# Mutating a minibinder at the helical face of a plasmid stabilization protein

## The starting interface

The starting design was an 88-residue minibinder that lay against two helices of its target, a plasmid stabilization protein from Pseudomonadota.

Target sequence: MSSFIFSPVARQDLLEIWQYIAEESPENAVKVLDTIEEKCRMLSEYPHMGHKRKDLTNHSVLFWPVYNYLIIYKEDSNPLEIVRILSGYRNLIDLLR

Starting design: MTAKEFRRPLKIPKVIAKYAMRAKKEEGSKVKLKVVLNPKKGYVKVKINGKLAKEFAKELKEASGEEIEEEVTEDALAKVLKKAFGLQ

The two are predicted to dock like this:
């Protein structure tokens, strides 16, 4: 079975997402993180499904949207490496330089 | 923490949510645990029904592998959350 891992920076991203949502609703925070994990598992099986975003970065990564977040991962990694999980409301160009 | 173990950071958040939901549905006094993981981001309050405190501690111990007293302390909860996200 295909698998994935979170990079150290992605782990920090997940904590911040969880903490932000859990402040209002621990159950909603789990739902959001659970959906993120579900999409990461799907991407580990079908890594080519994501999209390039040259408007955001020239690095060799693909993007997959989930809620208002973007899962950012290395297409050719095995296990699939999730590099970042970032809110689409942020200035992503500066964060992805 | 190994790469395999970290791909599933949600065990601890799921236990917290389970007992937060049960605390909403069940009568009884609530215990608030204030967890500060990043002071710049504020804190999260975990509300547990006092009747469920031992069950919460048992499940948290099983999910985290950490030593947990009969009732979860704020320091213990912060430790298991940091470990769950691989942040020590």
């Amino acid at each position: 079975m295909s698998s994935f891992i979170f990079s150290p920076v992605a782990r920090q991203d997940l904590l911040e997402i969880w903490q932000y949502i859990a402040e209002e609703s621990p159950e909603n925070a789990v739902k959001v993180l659970d959906t993120i994990e579900e999409k990461c598992r799907m991407l580990s099986e079908y890594p080519h499904m994501g999209h390039k975003r040259k408007d955001l970065t020239n690095h060799s990564v693909l993007f997959w949207p989930v809620y208002n977040y973007l899962i950012i991962y290395k297409e050719d990694s095995n296990p699939l490496e999730i590099v970042r999980i970032l809110s689409g409301y942020r200035n992503l160009i500066d964060l992805l330089r | 923490m190994t790469a395999k173990e970290f791909r599933r950071p949600l065990k601890i958040p799921k236990v917290i949510a389970k007992y937060a939901m049960r605390a909403k549905k069940e009568e009884g006094s609530k215990v608030k645990l204030k967890v500060v993981l990043n002071p710049k981001k504020g804190y999260v309050k975990v509300k547990i029904n006092g009747k469920l405190a031992k069950e919460f501690a048992k499940e948290l111990k099983e999910a985290s592998g950490e030593e947990i007293e009969e009732e979860v302390t704020e320091d213990a909860l912060a430790k298991v959350l940091k470990k769950a996200f691989g942040l020590q």

The binder's first helix ran along target W18, P26, V30 and L33, while its third helix and the following loop covered target R11, L14 and L15. All structures and binding outcomes described here came from a prediction model, not from experiment. Each design was made from the running best and compared with it. Mutations always refer to the binder.

## The third helix and the interface rim

Design 1 carried R8N/F85Y. Binder R8 had no steady contact, whereas F85 sat against target L14, L15, W18 and L33. Computed binding fell sharply, and the model could not place the binder with confidence. A hydroxyl may be costly in so nonpolar a patch, although R8N could have contributed.

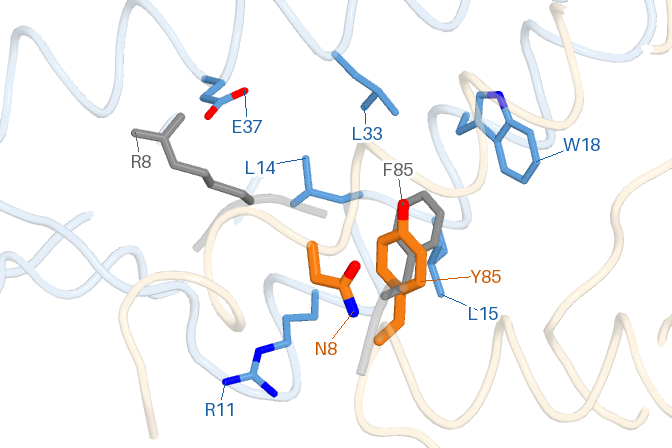
F85Y and R8N are shown with target L14, L15, W18 and L33, with old side chains in gray, new ones in orange and target residues in blue. Throughout, dashed lines are the polar contacts of just the one model drawn; the text follows the consensus of the predictions, so the two can differ.

Design 2, Y43S/F85V, changed the same phenylalanine along with a loop tyrosine that grazed target Q19 and E23. It was far less likely to bind, by the model, and had no reliable pose. Valine was perhaps too short to fill the ring's place.

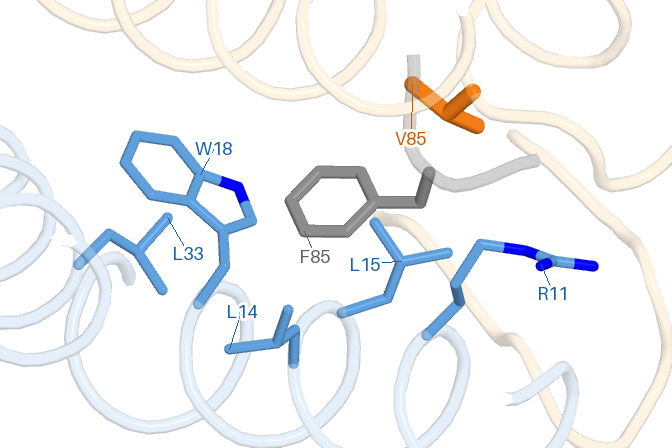
F85V is shown with target L14, L15, W18 and L33.

Design 3 paired Y43S with F6Y, at a binder residue that only brushed the target's F6 and R11. Predicted affinity was lower. Binder Y6 lay against target I5, F6 and R11, but S43 made no steady contact, and the salt bridge from binder K24 to target E27 disappeared. Since Y43S still allowed a pose here, F85V was the likelier source of trouble in design 2.

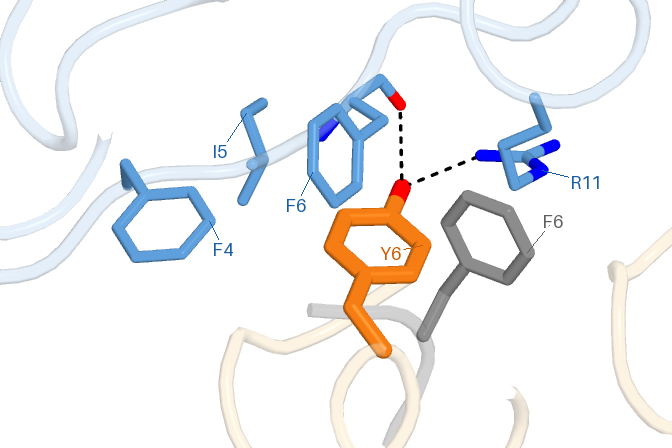
F6Y is shown with target F4, I5, F6 and R11.

## The first helix and the terminal loop

In design 4, A3L/P13M, the original alanine had no steady partner and the proline rested on target W18. The pair was expected to hurt binding. Binder L3 reached target F4, E37 and R41, and M13 touched W18 and L33, but the pose shifted and the contacts with target E27 and D34 were lost. The longer side chains may have displaced the helix.

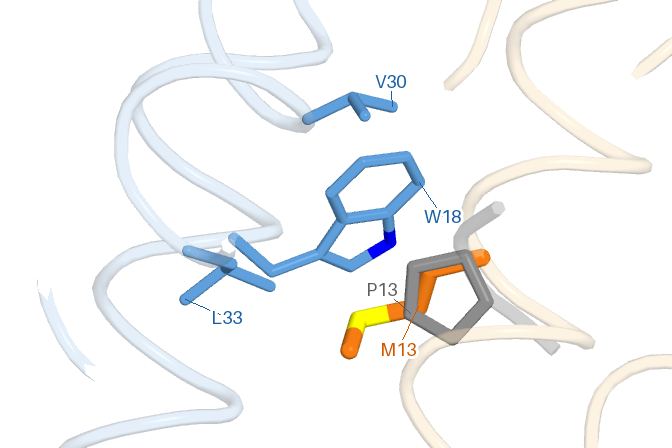
P13M is shown with target W18, V30 and L33.

Design 5 combined A3L with L87E, replacing a leucine that lay against target R11, Q12 and L15. Computed binding dropped steeply, and no dependable pose emerged. A3L had permitted a pose before, so suspicion fell on the glutamate, whose charge would suit L15 poorly despite the nearby arginine.

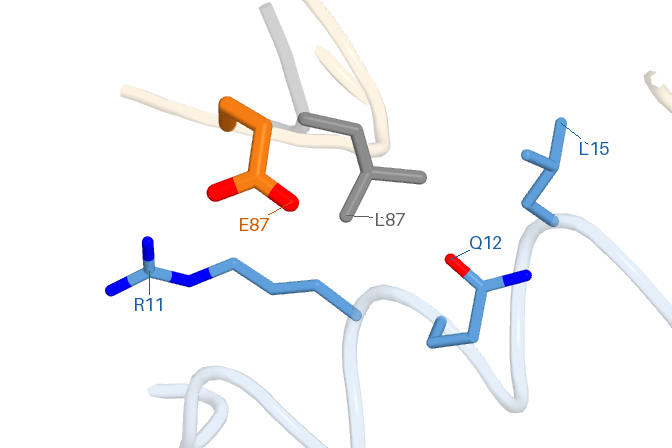
L87E is shown with target R11, Q12 and L15, with the variant laid onto the earlier pose.

Design 6 introduced L10A/I16S. Binder L10 had contacted target L33, D34 and E37, and I16 had leaned on W18. The design was predicted to bind much worse, and its placement was uncertain. Both mutations removed nonpolar bulk, which probably left the helix too little to grip with.

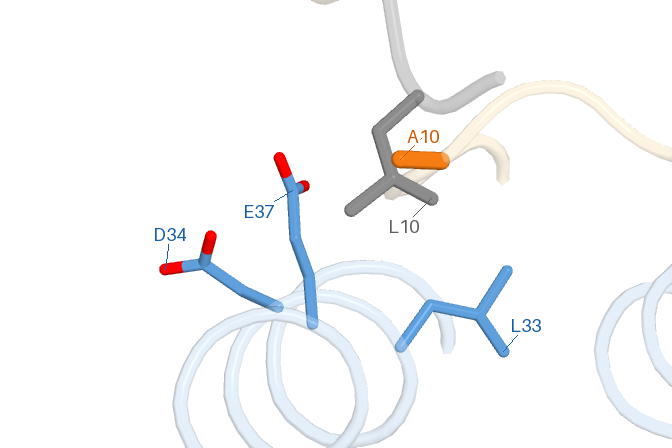
L10A is shown with target L33, D34 and E37, with the variant laid onto the earlier pose.

Design 7, A17P/A20K, altered two alanines facing target P26, with A17 also touching E27. Predicted affinity was far lower, and the model settled on no clear arrangement. Proline could have distorted the helix, or lysine could have crowded the close approach to P26.

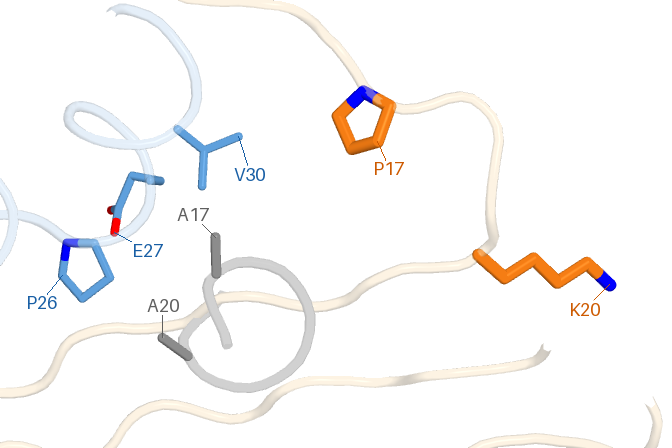
A17P and A20K are shown with target P26, E27 and V30, with the variant laid onto the earlier pose.

Design 8, A3Y/A17M, enlarged both the uncontacted alanine at position 3 and the one beside target P26 and E27. Computed binding went down. Binder Y3 found target S3, I5 and P79, while M17 spread over W18, A22, P26, A29 and V30. The pose moved, however, and binder A20 left P26 and K14 left V30, suggesting that the added bulk disturbed the helix's fit.

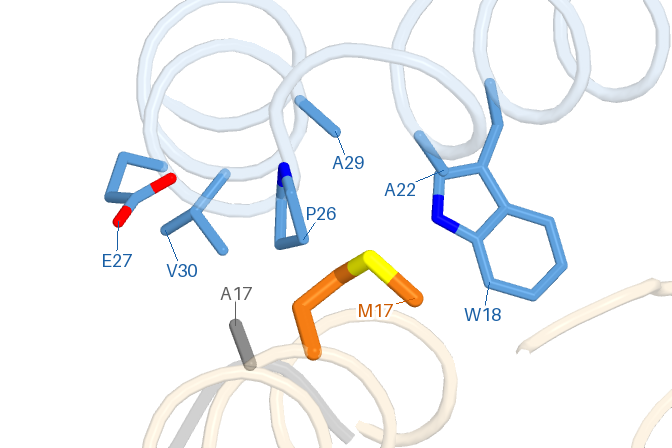
A17M is shown with target W18, A22, P26 and V30.

## Around target L15 and W18

Design 9 carried L37F/G86K. Binder L37 had touched target L15, and G86 had barely reached R11. The model rated it much less likely to bind. F37 still met L15 and K86 lay against R11, but the pose shifted and contacts with target E16, P26 and E27 were lost. Placing lysine beside arginine may have been unfavorable, as may giving up a flexible glycine.

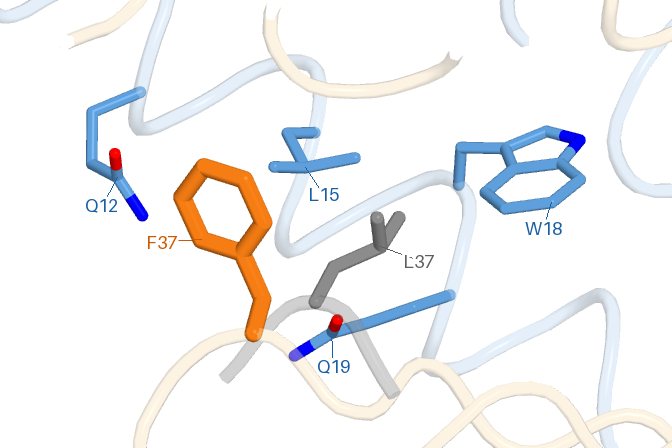
L37F is shown with target Q12, L15, W18 and Q19.

Design 10, R7Y/F85I, replaced an arginine that skimmed target E37 and the phenylalanine in the L14, L15, W18 and L33 patch. Computed binding went down a long way, leaving no trustworthy pose. Isoleucine kept the site nonpolar, so shape may have mattered too, though R7Y was not tested separately.

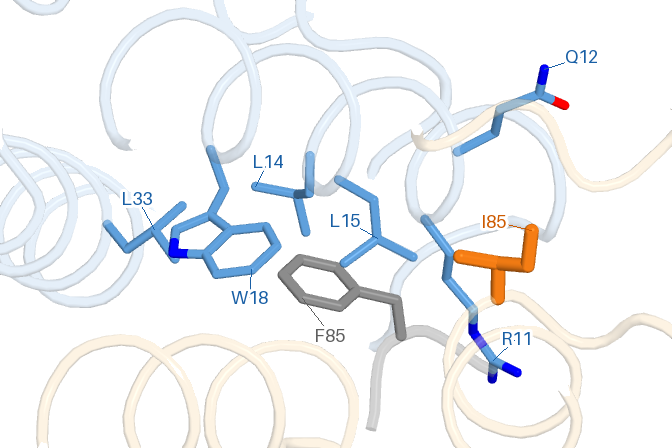
F85I is shown with target L14, L15, W18 and L33.

Design 11 joined F85K, in that same patch, to M21F, whose methionine had only lightly touched target E27. This was expected to hurt binding severely, and the binder again had no well-defined position. Burying a charge among leucines was a plausible cause. Every replacement of F85 had fared badly, though always alongside another mutation.

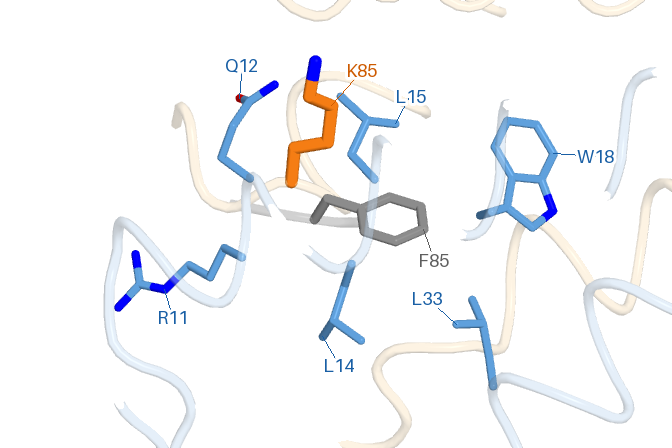
F85K is shown with target L14, L15, W18 and L33, with the variant laid onto the earlier pose.

In design 12, F6L/A17F, the old phenylalanine had grazed the target's F6 and R11, and the alanine had faced P26 and E27. Predicted affinity was much lower. Binder L6 touched target I5, and F17 reached the same residues as M17 had, again with a shifted pose and binder A20 parted from P26. The repetition suggested that position 17 needed to stay small.

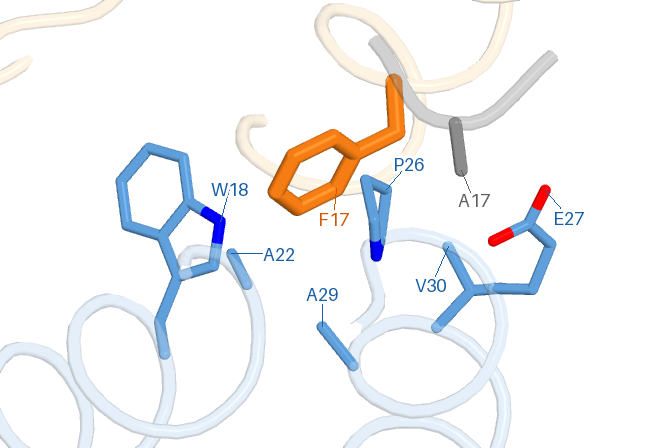
A17F is shown with target W18, A22, P26 and V30.

Design 13, P13V/L37Y, changed the proline on target W18 and the leucine on L15. It was predicted to bind far better and became the running best. Binder V13 touched both W18 and V30, and Y37 lay against E16 and Q19. In the shifted pose, binder M1 made a backbone hydrogen bond with target F6, although binder K24 lost its salt bridge. Valine may have regularized the helix without methionine's length, and tyrosine's hydroxyl may have suited a polar edge better than phenylalanine could. Neither mutation could be credited alone.

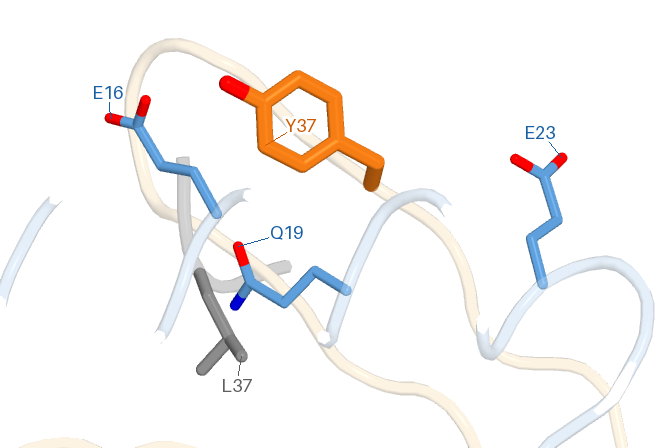
L37Y is shown with target E16, Q19 and E23, with the old binder laid onto the new pose.

## The periphery of the interface

Design 14 added K30E/V80I to the new running best, at two positions without steady target contacts. Computed binding was essentially unchanged, and the pair was not kept. Neither new side chain engaged the target, which probably explained why even a charge reversal mattered so little.

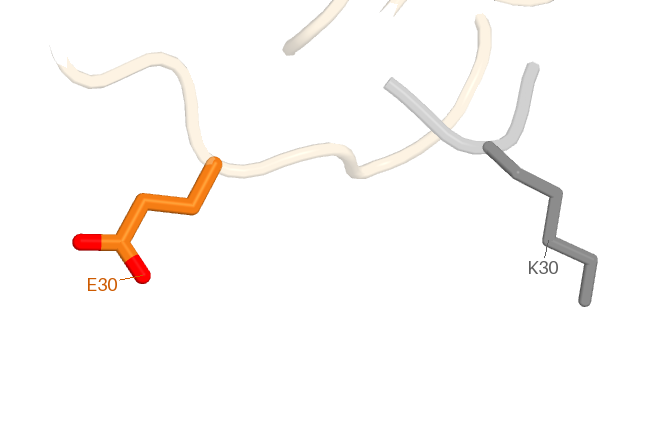
K30E is shown with the old binder laid onto the new pose and no target residue close enough to be drawn.

Design 15, R7K/K11A, changed two first-helix residues that had no steady partner in this pose. Predicted affinity stayed about level, so the running best stood. Both replacements remained clear of the target, consistent with these positions lying outside the interface.

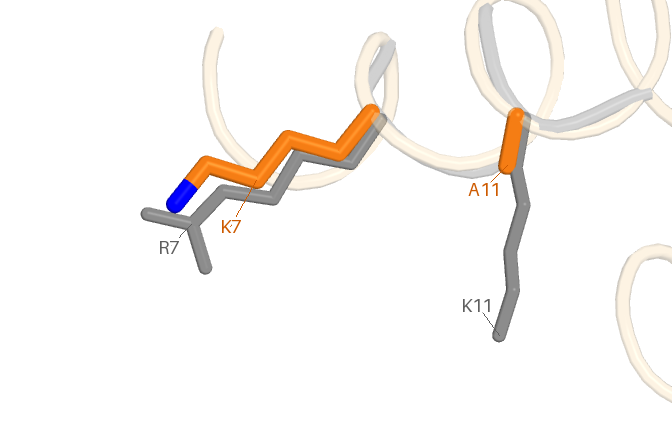
R7K and K11A are shown, with no target residue near enough to be drawn.

Design 16, G42L/G50K, replaced a loop glycine and a glycine in the second helix, neither in steady contact with the target. Computed binding went up, and both mutations were kept. Binder L42 settled against target L15 and Q19, and Y37 gained a contact with Y20. Leucine plausibly covered the L15 that position 37 had vacated. K50 made no steady contact but could have stabilized its helix.

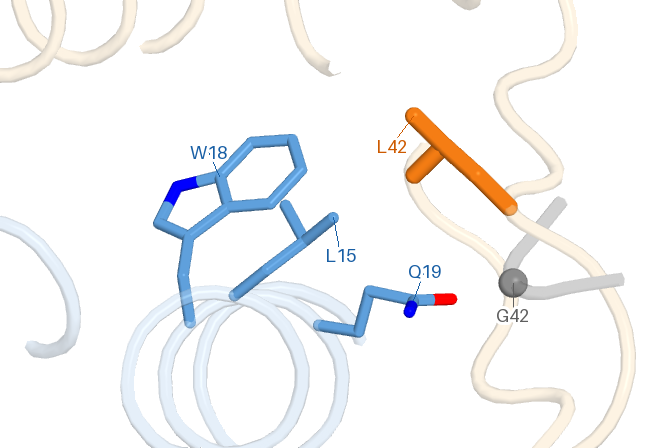
G42L is shown with target L15, W18 and Q19.

## What the target asks of a binder

The best design overall was design 16, carrying P13V/L37Y/G42L/G50K. It had a confidently modelled interface and was predicted to bind far better than the starting design.

Final design: MTAKEFRRPLKIVKVIAKYAMRAKKEEGSKVKLKVVYNPKKLYVKVKINKKLAKEFAKELKEASGEEIEEEVTEDALAKVLKKAFGLQ

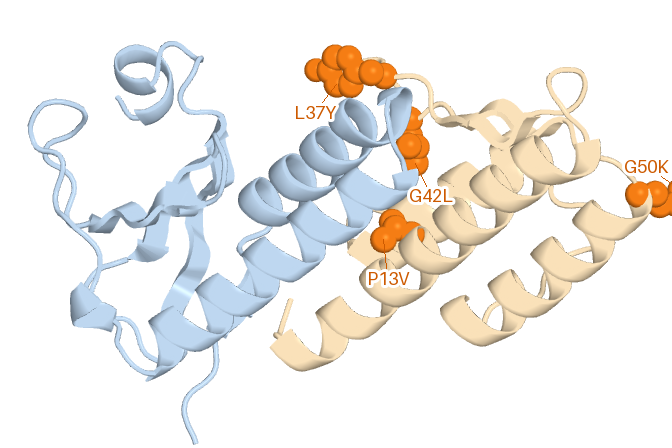
The final complex is shown with the target in pale blue, the binder in pale orange and side chains that differ from the start as orange spheres.

The predictions favored broad nonpolar coverage of the target's helices. Binder V13, I16, V35, V44 and L81 surrounded target W18, while L42, F85 and L87 covered L15, and L10 met L33. At the edges, binder Y37 lay along target Q19, Y20 and E23, hydrogen bonding to the last through backbone, and K14 formed a salt bridge with D34. Binder M1 and A3 paired backbone to backbone with the target's strand at F6 and F4.

Because mutations came in pairs, individual preferences remained inferences. The model favored phenylalanine at binder position 85, leucine at 10, 42 and 87, a compact nonpolar residue at 13, tyrosine at 37 and alanine at 17. It disfavored designs that trimmed the nonpolar anchors, put charges at 85 to 87, or placed proline or bulk opposite target P26. Extra contacts from a larger side chain were not enough when the rest of the helix lost its fit.